# Design review: a minibinder against a TlpA family protein disulfide reductase

The binder covered a largely acidic surface on a TlpA family protein disulfide reductase from Bacteroidota. This surface was made of helices rich in aspartate and glutamate, with an occasional lysine and tyrosine, and a loop containing proline and glycine. The binder, 76 residues long, met it with its second and third helices.

Target sequence: MKQLTFIFLSLFCFSFAASGQKSVPDVNVKSLDGQSFNLKEYTSDPDKTYILDFWATWCSPCKKELDAISDYYEDWQAEYNVELIAVTIDNQRALPKVPGIVETKGWEYTIFAGNEEAMRTAFNFQTIPQTVIVKNGLIIFEHNGYVPGDEEELEEVMAKAKGGE

Starting binder: SMFEIVKREGLLALASNDLERVKRAREITKDYLKVMKDQVKEAEGDEERRARLKAEQKQLYIIIAKLNDKKEFLEA

Here is the predicted structure of the unmutated complex.
């Protein structure tokens, strides 16, 4: 009757798995036609995975990243139910350039504009590109910068999120 | 190997000023990178093969980025 002491250890191991991930910040962005959206609310669909990609028209590595992803984006949408949200931090002078760049590049991403200071503060980044993956209202991945091949890690994260873990 | 064939064609296209060759090499490299994603998944549990495939992918990601830049330069 002294063999009942080992059951409690299995329950203790599950308590630490869920801590440490951040919620999507409660911050507003605008569509290019000026309609306001809340990013926390916009990314709340539990069936979708979201990529937040912070960029600007003056950011060459940002545009290289978005161009590289465009080769795979349709496949990613079909396989992972993903929506990429390209959030430009361009100021009011540069913001009018965004529609032309998007059209010339043939990007099919959701395009929002965010205030630079508000985005840097809310998502805790200093330089762009900044890439964030969201699932179930939680930030499950963050990456700063771009080198060719970084899109492989994005796909690995999306594949894990699809499995529901 | 298919990796060596794709890599060699990419490098030859980069050395050329032939836009159509650059476009073809870009498409071939893109298509093979998609095949390699499946090969990496299939190599789960084989650490040596998986590491080799990832190292090869890294080389081709660099080549396709250069092919993209070359294409834009030649089109300008």
């Amino acid at each position: 009757m002294k063999q009942l002491t080992f059951i409690f250890l299995s329950l203790f191991c599950f308590s630490f798995a869920a801590s440490g991930q951040k919620s999507v910040p409660d911050v507003n962005v605008k569509s290019l036609d000026g309609q306001s959206f809340n990013l926390k609310e916009y990314t709340s669909d539990p069936d979708k995975t979201y990529i937040l990609d912070f960029w600007a028209t003056w950011c060459s590595p940002c545009k290289k990243e978005l161009d590289a992803i465009s080769d795979y984006y349709e496949d990613w949408q079909a396989e992972y139910n993903v929506e990429l949200i390209a959030v430009t931090i361009d100021n009011q002078r540069a913001l009018p350039k965004v529609p032309g760049i998007v059209e010339t590049k043939g990007w099919e991403y959701t395009i929002f504009a965010g205030n630079e200071e508000a985005m840097r503060t809310a998502f805790n980044f200093q330089t762009i590109p900044q890439t964030v993956i969201v699932k179930n209202g939680l930030i499950i991945f963050e990456h700063n910068g771009y080198v060719p091949g970084d899109e492989e890690e994005l796909e690995e994260v999306m594949a894990k999120a699809k499995g529901g873990e | 190997s298919m990796f060596e064939i794709v890599k060699r064609e990419g490098l030859l296209a980069l050395a050329s000023n032939d836009l159509e060759r650059v476009k073809r090499a870009r498409e071939i490299t893109k298509d093979y990178l998609k095949v390699m994603k499946d090969q990496v998944k299939e190599a789960e549990g084989d650490e040596e093969r998986r590491a080799r495939l990832k190292a090869e992918q890294k080389q081709l990601y660099i080549i396709i980025a250069k092919l993209n830049d070359k294409k834009e330069f030649l089109e300008a």

All structures and outcomes here came from computational prediction of the interface, and none was measured. Each variant was compared with the current lead, which at first was the starting binder.

## 1. A65H

Binder A65, on helix 3, rested against P148 in the target's loop. With A65H, predicted binding suffered. The variant could not be placed reliably on the target, so its contacts were unknown. A rigid imidazole ring may have been awkward to fit so near the loop.

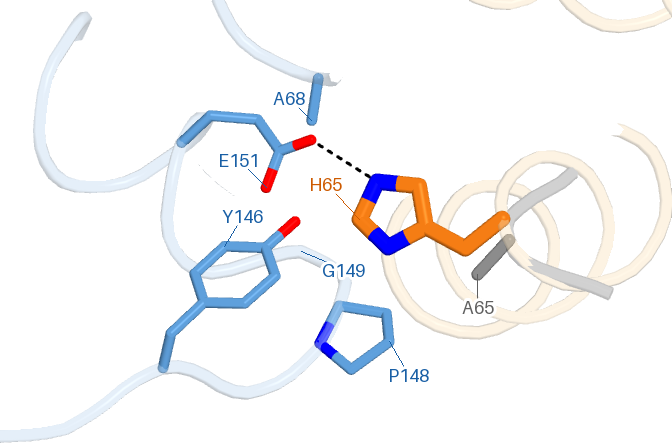
A65H beside target A68, Y146, P148, G149 and E151, with the old side chain in gray, the new one in orange and target residues in blue. Throughout, dashed lines are the polar contacts of just the one model drawn; some don't hold up in repeat predictions, and the text doesn't count them.

## 2. N68E

Binder N68, on helix 3, had no consistent contact with the target. N68E was likely a setback. Its binding arrangement was uncertain, and no lost contact explained the result, though added negative charge may have been unwelcome near this acidic surface.

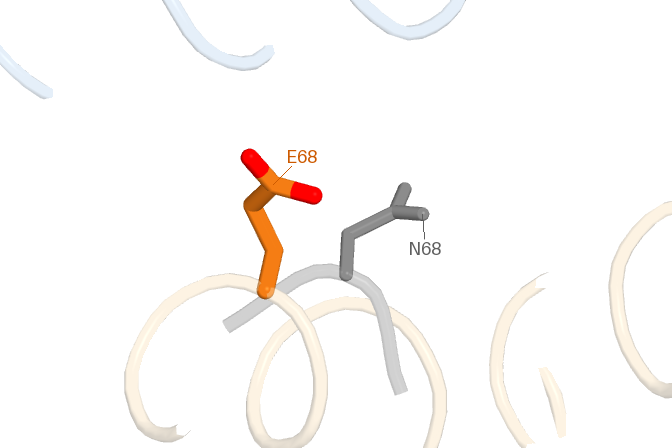
N68E, with no target residue near enough to be drawn.

## 3. K37E

Binder K37, on helix 2, lay against target E155 and formed a salt bridge with it. Introduced into the current lead, K37E produced a loss in predicted binding. No dependable pose emerged. Reversing the charge presumably turned attraction to E155 into repulsion.

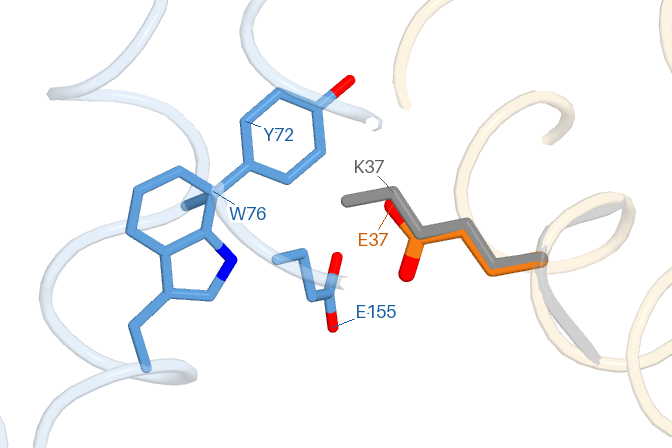
K37E laid onto the earlier design's pose, with target Y72, W76 and E155.

## 4. K34S

Binder K34, on helix 2, leaned on target Y72 and paired with target D75. The K34S binder was likely looser than the current lead, and its placement was unresolved. Serine probably fell short twice over, lacking both the long carbon chain that covered the ring and the charge that attracted the aspartate.

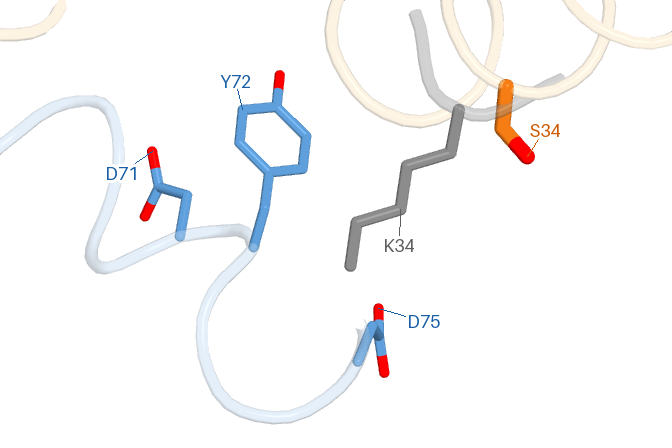
K34S with target D71, Y72 and D75.

## 5. Y61R

Binder Y61, on helix 3, lay across target P148, G149, E151 and E152. Per the model, Y61R probably lowered affinity, and it left the pose in doubt. Despite the nearby glutamates, this spot seemed to need a flat aromatic face against the loop more than a positive charge.

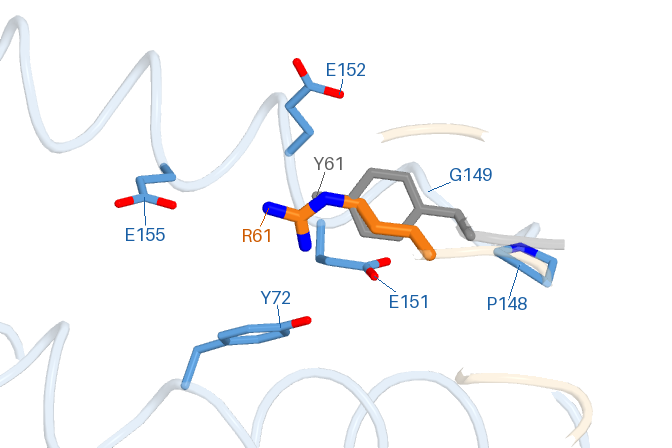
Y61R with target Y72, P148, G149, E151, E152 and E155.

## 6. R50Y

Binder R50, on helix 3, only grazed target E156. When R50Y went into the binder, predicted affinity held. The tyrosine found no lasting partner, which suggested that this peripheral position contributed little with either residue. The current lead kept R50.

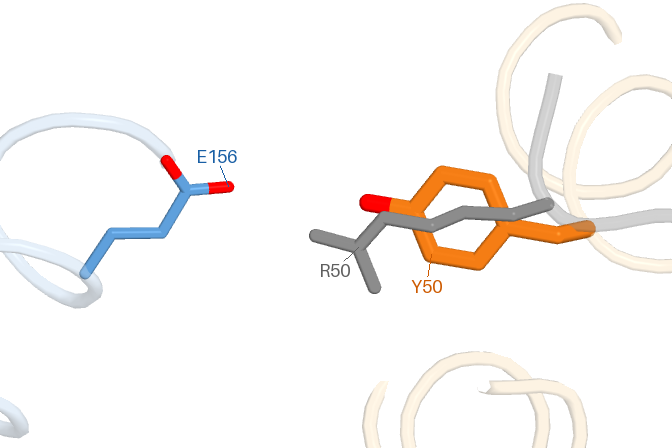
R50Y with target E156.

## 7. K41V

Binder K41, on helix 2, formed a salt bridge with target E79. With K41V, modelled binding weakened, and the complex could not be predicted with confidence. Valine could not supply the ion pair, and its branched side chain is also less suited to a helix. Either could have contributed.

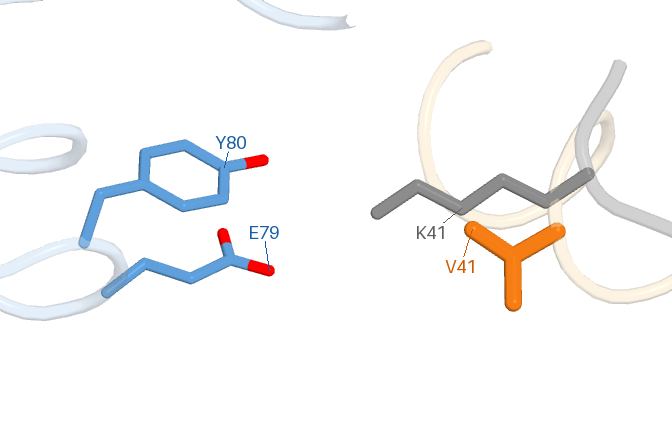
K41V with target E79 and Y80.

## 8. E72Q

Binder E72, on helix 3, paired with target K105 but also sat close to the like charge of target D67. E72Q was likely a wash. The glutamine hydrogen-bonded to D67 and gave up the salt bridge, so relief from repulsion may have offset the lost attraction. E72 stayed.

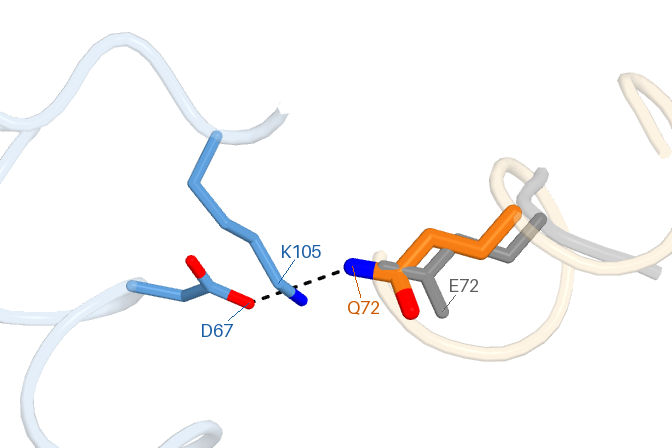
E72Q with target D67 and K105.

## 9. Y61F

This change removed the hydroxyl from binder Y61, whose side chain covered target P148, G149, E151 and E152. Introduced into the current lead, Y61F produced a gain in predicted binding and was carried forward.

Phenylalanine touched the same residues, so the contacts alone did not explain the gain. Possibly the ring did the useful work, while the hydroxyl was costly to bury without a good hydrogen-bonding partner.

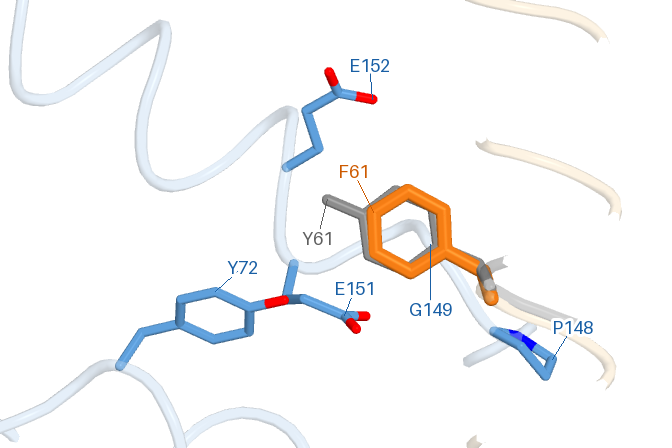
Y61F with target Y72, P148, G149, E151 and E152.

## 10. F61L

Binder F61 now occupied that patch, from target P148 and G149 to E151 and E152. The F61L binder was likely far looser than the current lead, with no trustworthy placement. Hydrophobicity alone was apparently insufficient. Taken with the arginine result, this pointed to a need for a broad ring, which can lie flat against proline and the exposed backbone of glycine.

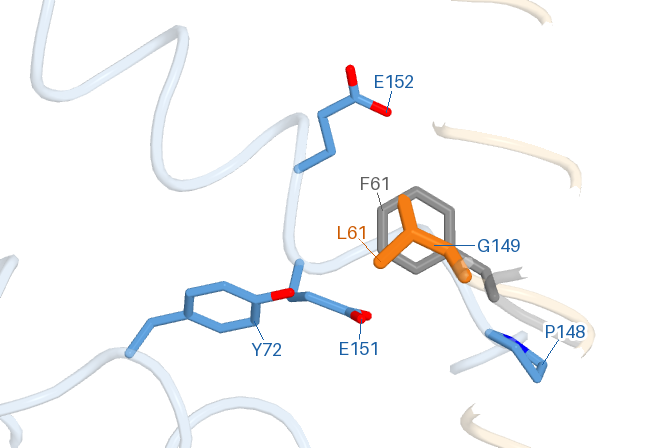
F61L with target Y72, P148, G149, E151 and E152.

## 11. I64K

Binder I64, on helix 3, made only glancing contact with target D71. Per the model, I64K probably boosted affinity by a large margin, and the Y61F/I64K design became the current lead.

The new lysine formed a salt bridge with D71, which binder R26 also engaged from helix 2. A nonpolar side chain beside a carboxylate had become a complementary charge, the likely source of the gain.

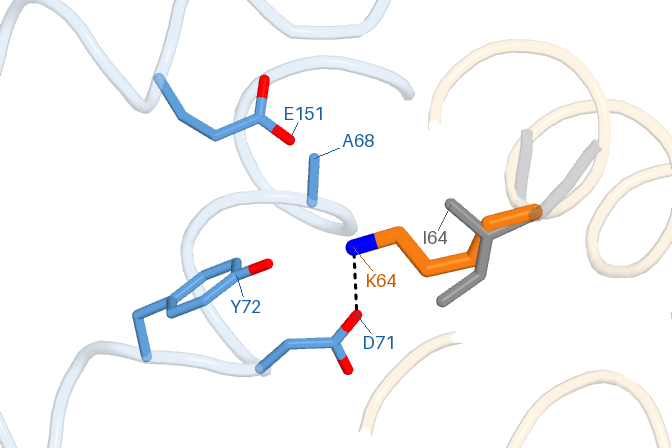
I64K with target A68, D71, Y72 and E151.

## 12. K58R

Binder K58, on helix 3, had no regular partner on the target. When K58R went into the binder, predicted affinity stayed about level, and the change was not kept. Arginine found no partner either. Elsewhere, binder N68 gained a hydrogen bond to target D67 while binder K54 lost its salt bridge to target E156, shifts that may have balanced out.

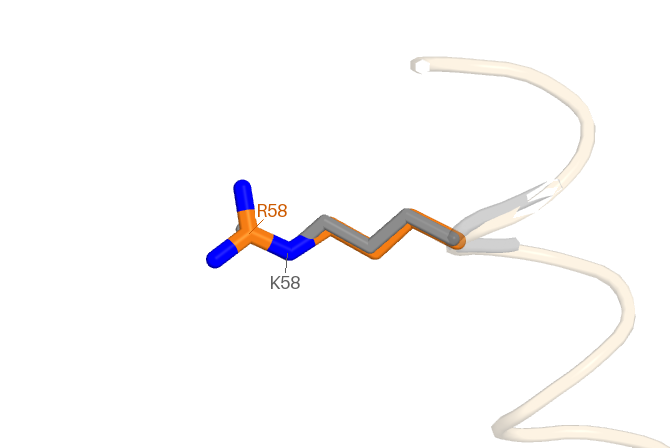
K58R, with no target residue close enough to show.

## 13. R21S

Binder R21, on helix 2, made no sustained contact with the target. With R21S, predicted binding suffered badly. Serine made no such contact either, so the interface did not account for the loss. The arginine may have supported the binder's own fold or added long-range attraction to the acidic surface.

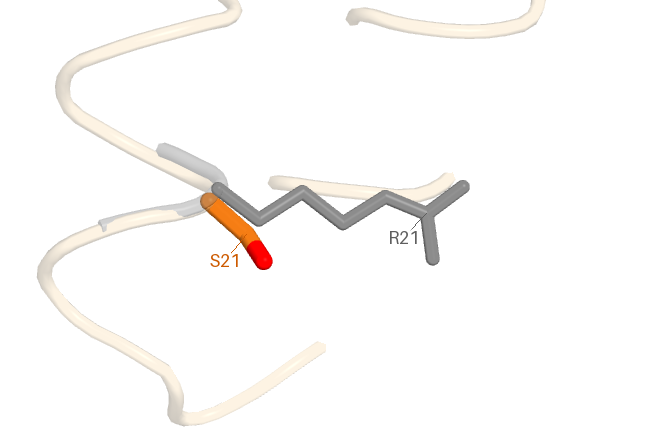
R21S, with no target residue within drawing range.

## 14. L33Y

Binder L33, on helix 2, just brushed target Y72. L33Y was likely a step backward.

The tyrosine settled against Y72 and hydrogen-bonded to target E155. Binder K30 and F61 also gained contact with Y72, and binder K37 paired with target E79. However, hydrogen bonds were lost from binder K34 to the backbone of target D71 and from binder Q57 to target E152. The polar-tipped ring may have rearranged the interface at a cost greater than its new contacts repaid.

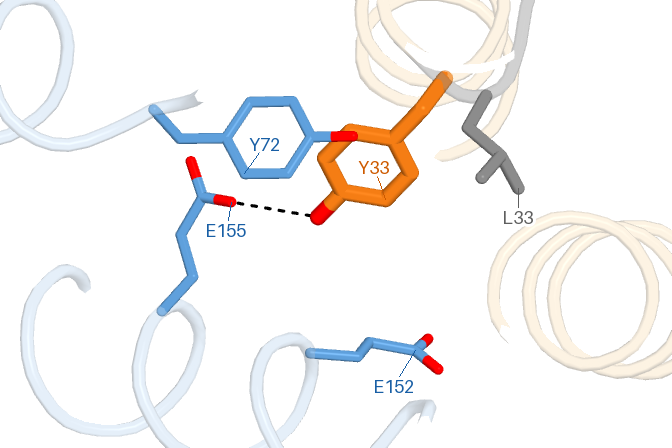
L33Y with target Y72, E152 and E155.

## 15. R26K

Binder R26, on helix 2, formed a salt bridge with target D71. Introduced into the current lead, R26K produced no net difference in predicted binding, and R26 was retained.

Lysine preserved the bridge, suggesting that either positive residue could serve. Binder K30 took over contact with target Y72 and the D71 backbone from binder K34, which also lost its pairing with target D75.

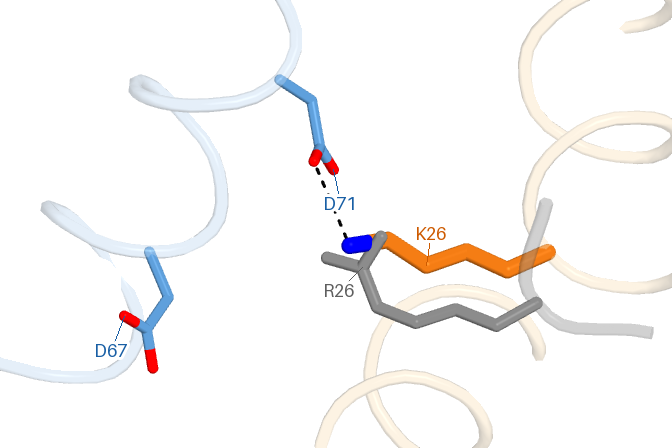
R26K with target D67 and D71.

## 16. I62F

Binder I62, on helix 3, lay at the fringe of target P148. The I62F binder was likely on par with the current lead. Phenylalanine made fuller contact with the proline, but extra coverage from this side apparently added little, and I62 stayed.

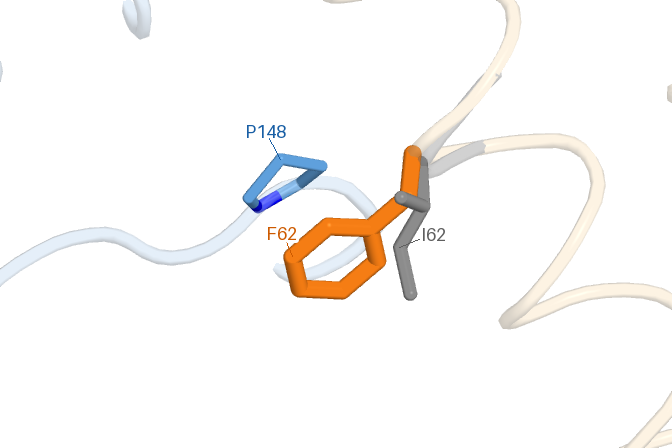
I62F with target P148.

## 17. A65E

Binder A65 still sat against target P148. Per the model, A65E probably raised affinity, and it joined Y61F/I64K in the current lead.

The glutamate kept contact with P148 and reached target K64, while binder I62 moved onto P148. Binder K37 no longer lay closely against target E155, although their salt bridge remained. Unlike histidine, tried in the starting binder, a flexible chain may have been able to follow the loop and bring negative charge toward the target lysine. No salt bridge was seen between that glutamate and lysine, however.

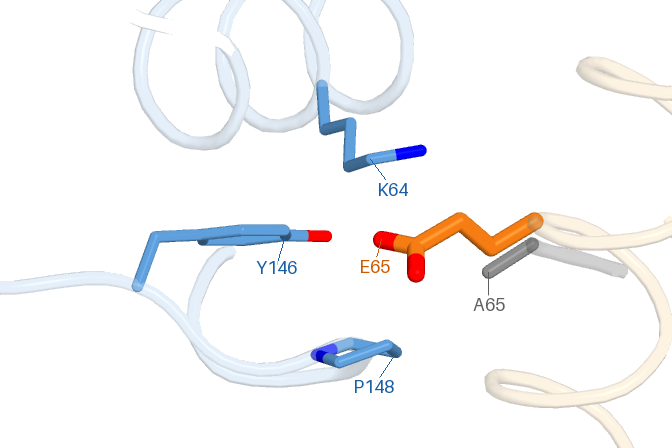
A65E with target K64, Y146 and P148.

## 18. L33Q

Binder L33 remained in light contact with target Y72. When L33Q went into the binder, predicted affinity fell sharply.

The glutamine hydrogen-bonded to Y72, as did binder K64, so the new contacts did not explain the decline. Since tyrosine had also fared worse here, leucine may have provided a compact nonpolar fit, perhaps between the binder's own helices, that neither replacement could match.

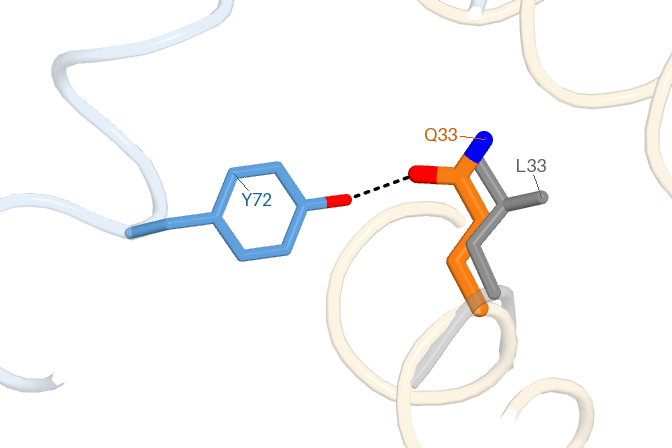
L33Q with target Y72.

## The final design

The best design overall was Y61F/I64K/A65E, with all its changes on helix 3. It was predicted to bind far better than the starting binder, and its interface was modelled with confidence.

Final binder: SMFEIVKREGLLALASNDLERVKRAREITKDYLKVMKDQVKEAEGDEERRARLKAEQKQLFIIKEKLNDKKEFLEA

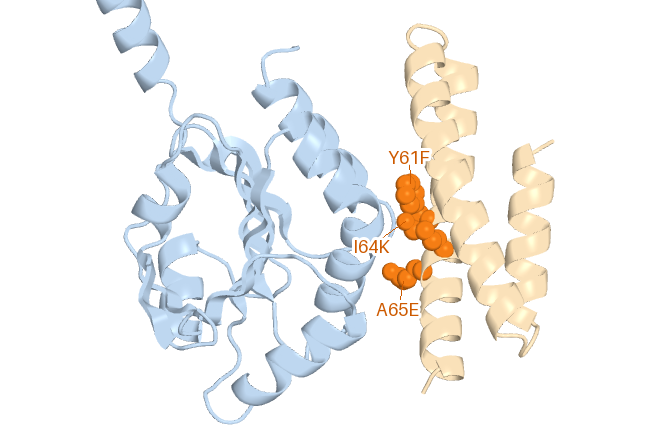
The whole final complex, with the target in pale blue, the binder in pale orange and the side chains that differ from the start as orange spheres.

## What this target wants from a binder

The predictions favored an aromatic ring at binder position 61, lying over target P148, G149, E151 and E152. Phenylalanine was best, ahead of tyrosine, while arginine and leucine were poor substitutes.

They also favored long, positive side chains facing the acidic helices. Target D71 took lysine at binder position 64 and either arginine or lysine at 26. Binder K34 served target Y72 and D75, and binder K37 served target E155. Binder K41 was worth keeping too, although its bridge to target E79 was not among the final contacts.

Acidic residues suited the area by the target's lysines, where binder E65 and D69 met target K64 and binder E72 met target K105. Glutamine did equally well at binder position 72. In the final design, binder Q57 and N68 added hydrogen bonds to target E152 and D67.

The predictions argued against glutamate at binder positions 37 and 68, serine at 34, valine at 41 and histidine at 65. The substitutions tried at 50, 58 and 62 made little difference. Binder R21 and L33 were best left alone despite having little or no target contact, and both replacements of L33 showed that new hydrogen bonds could accompany weaker predicted binding.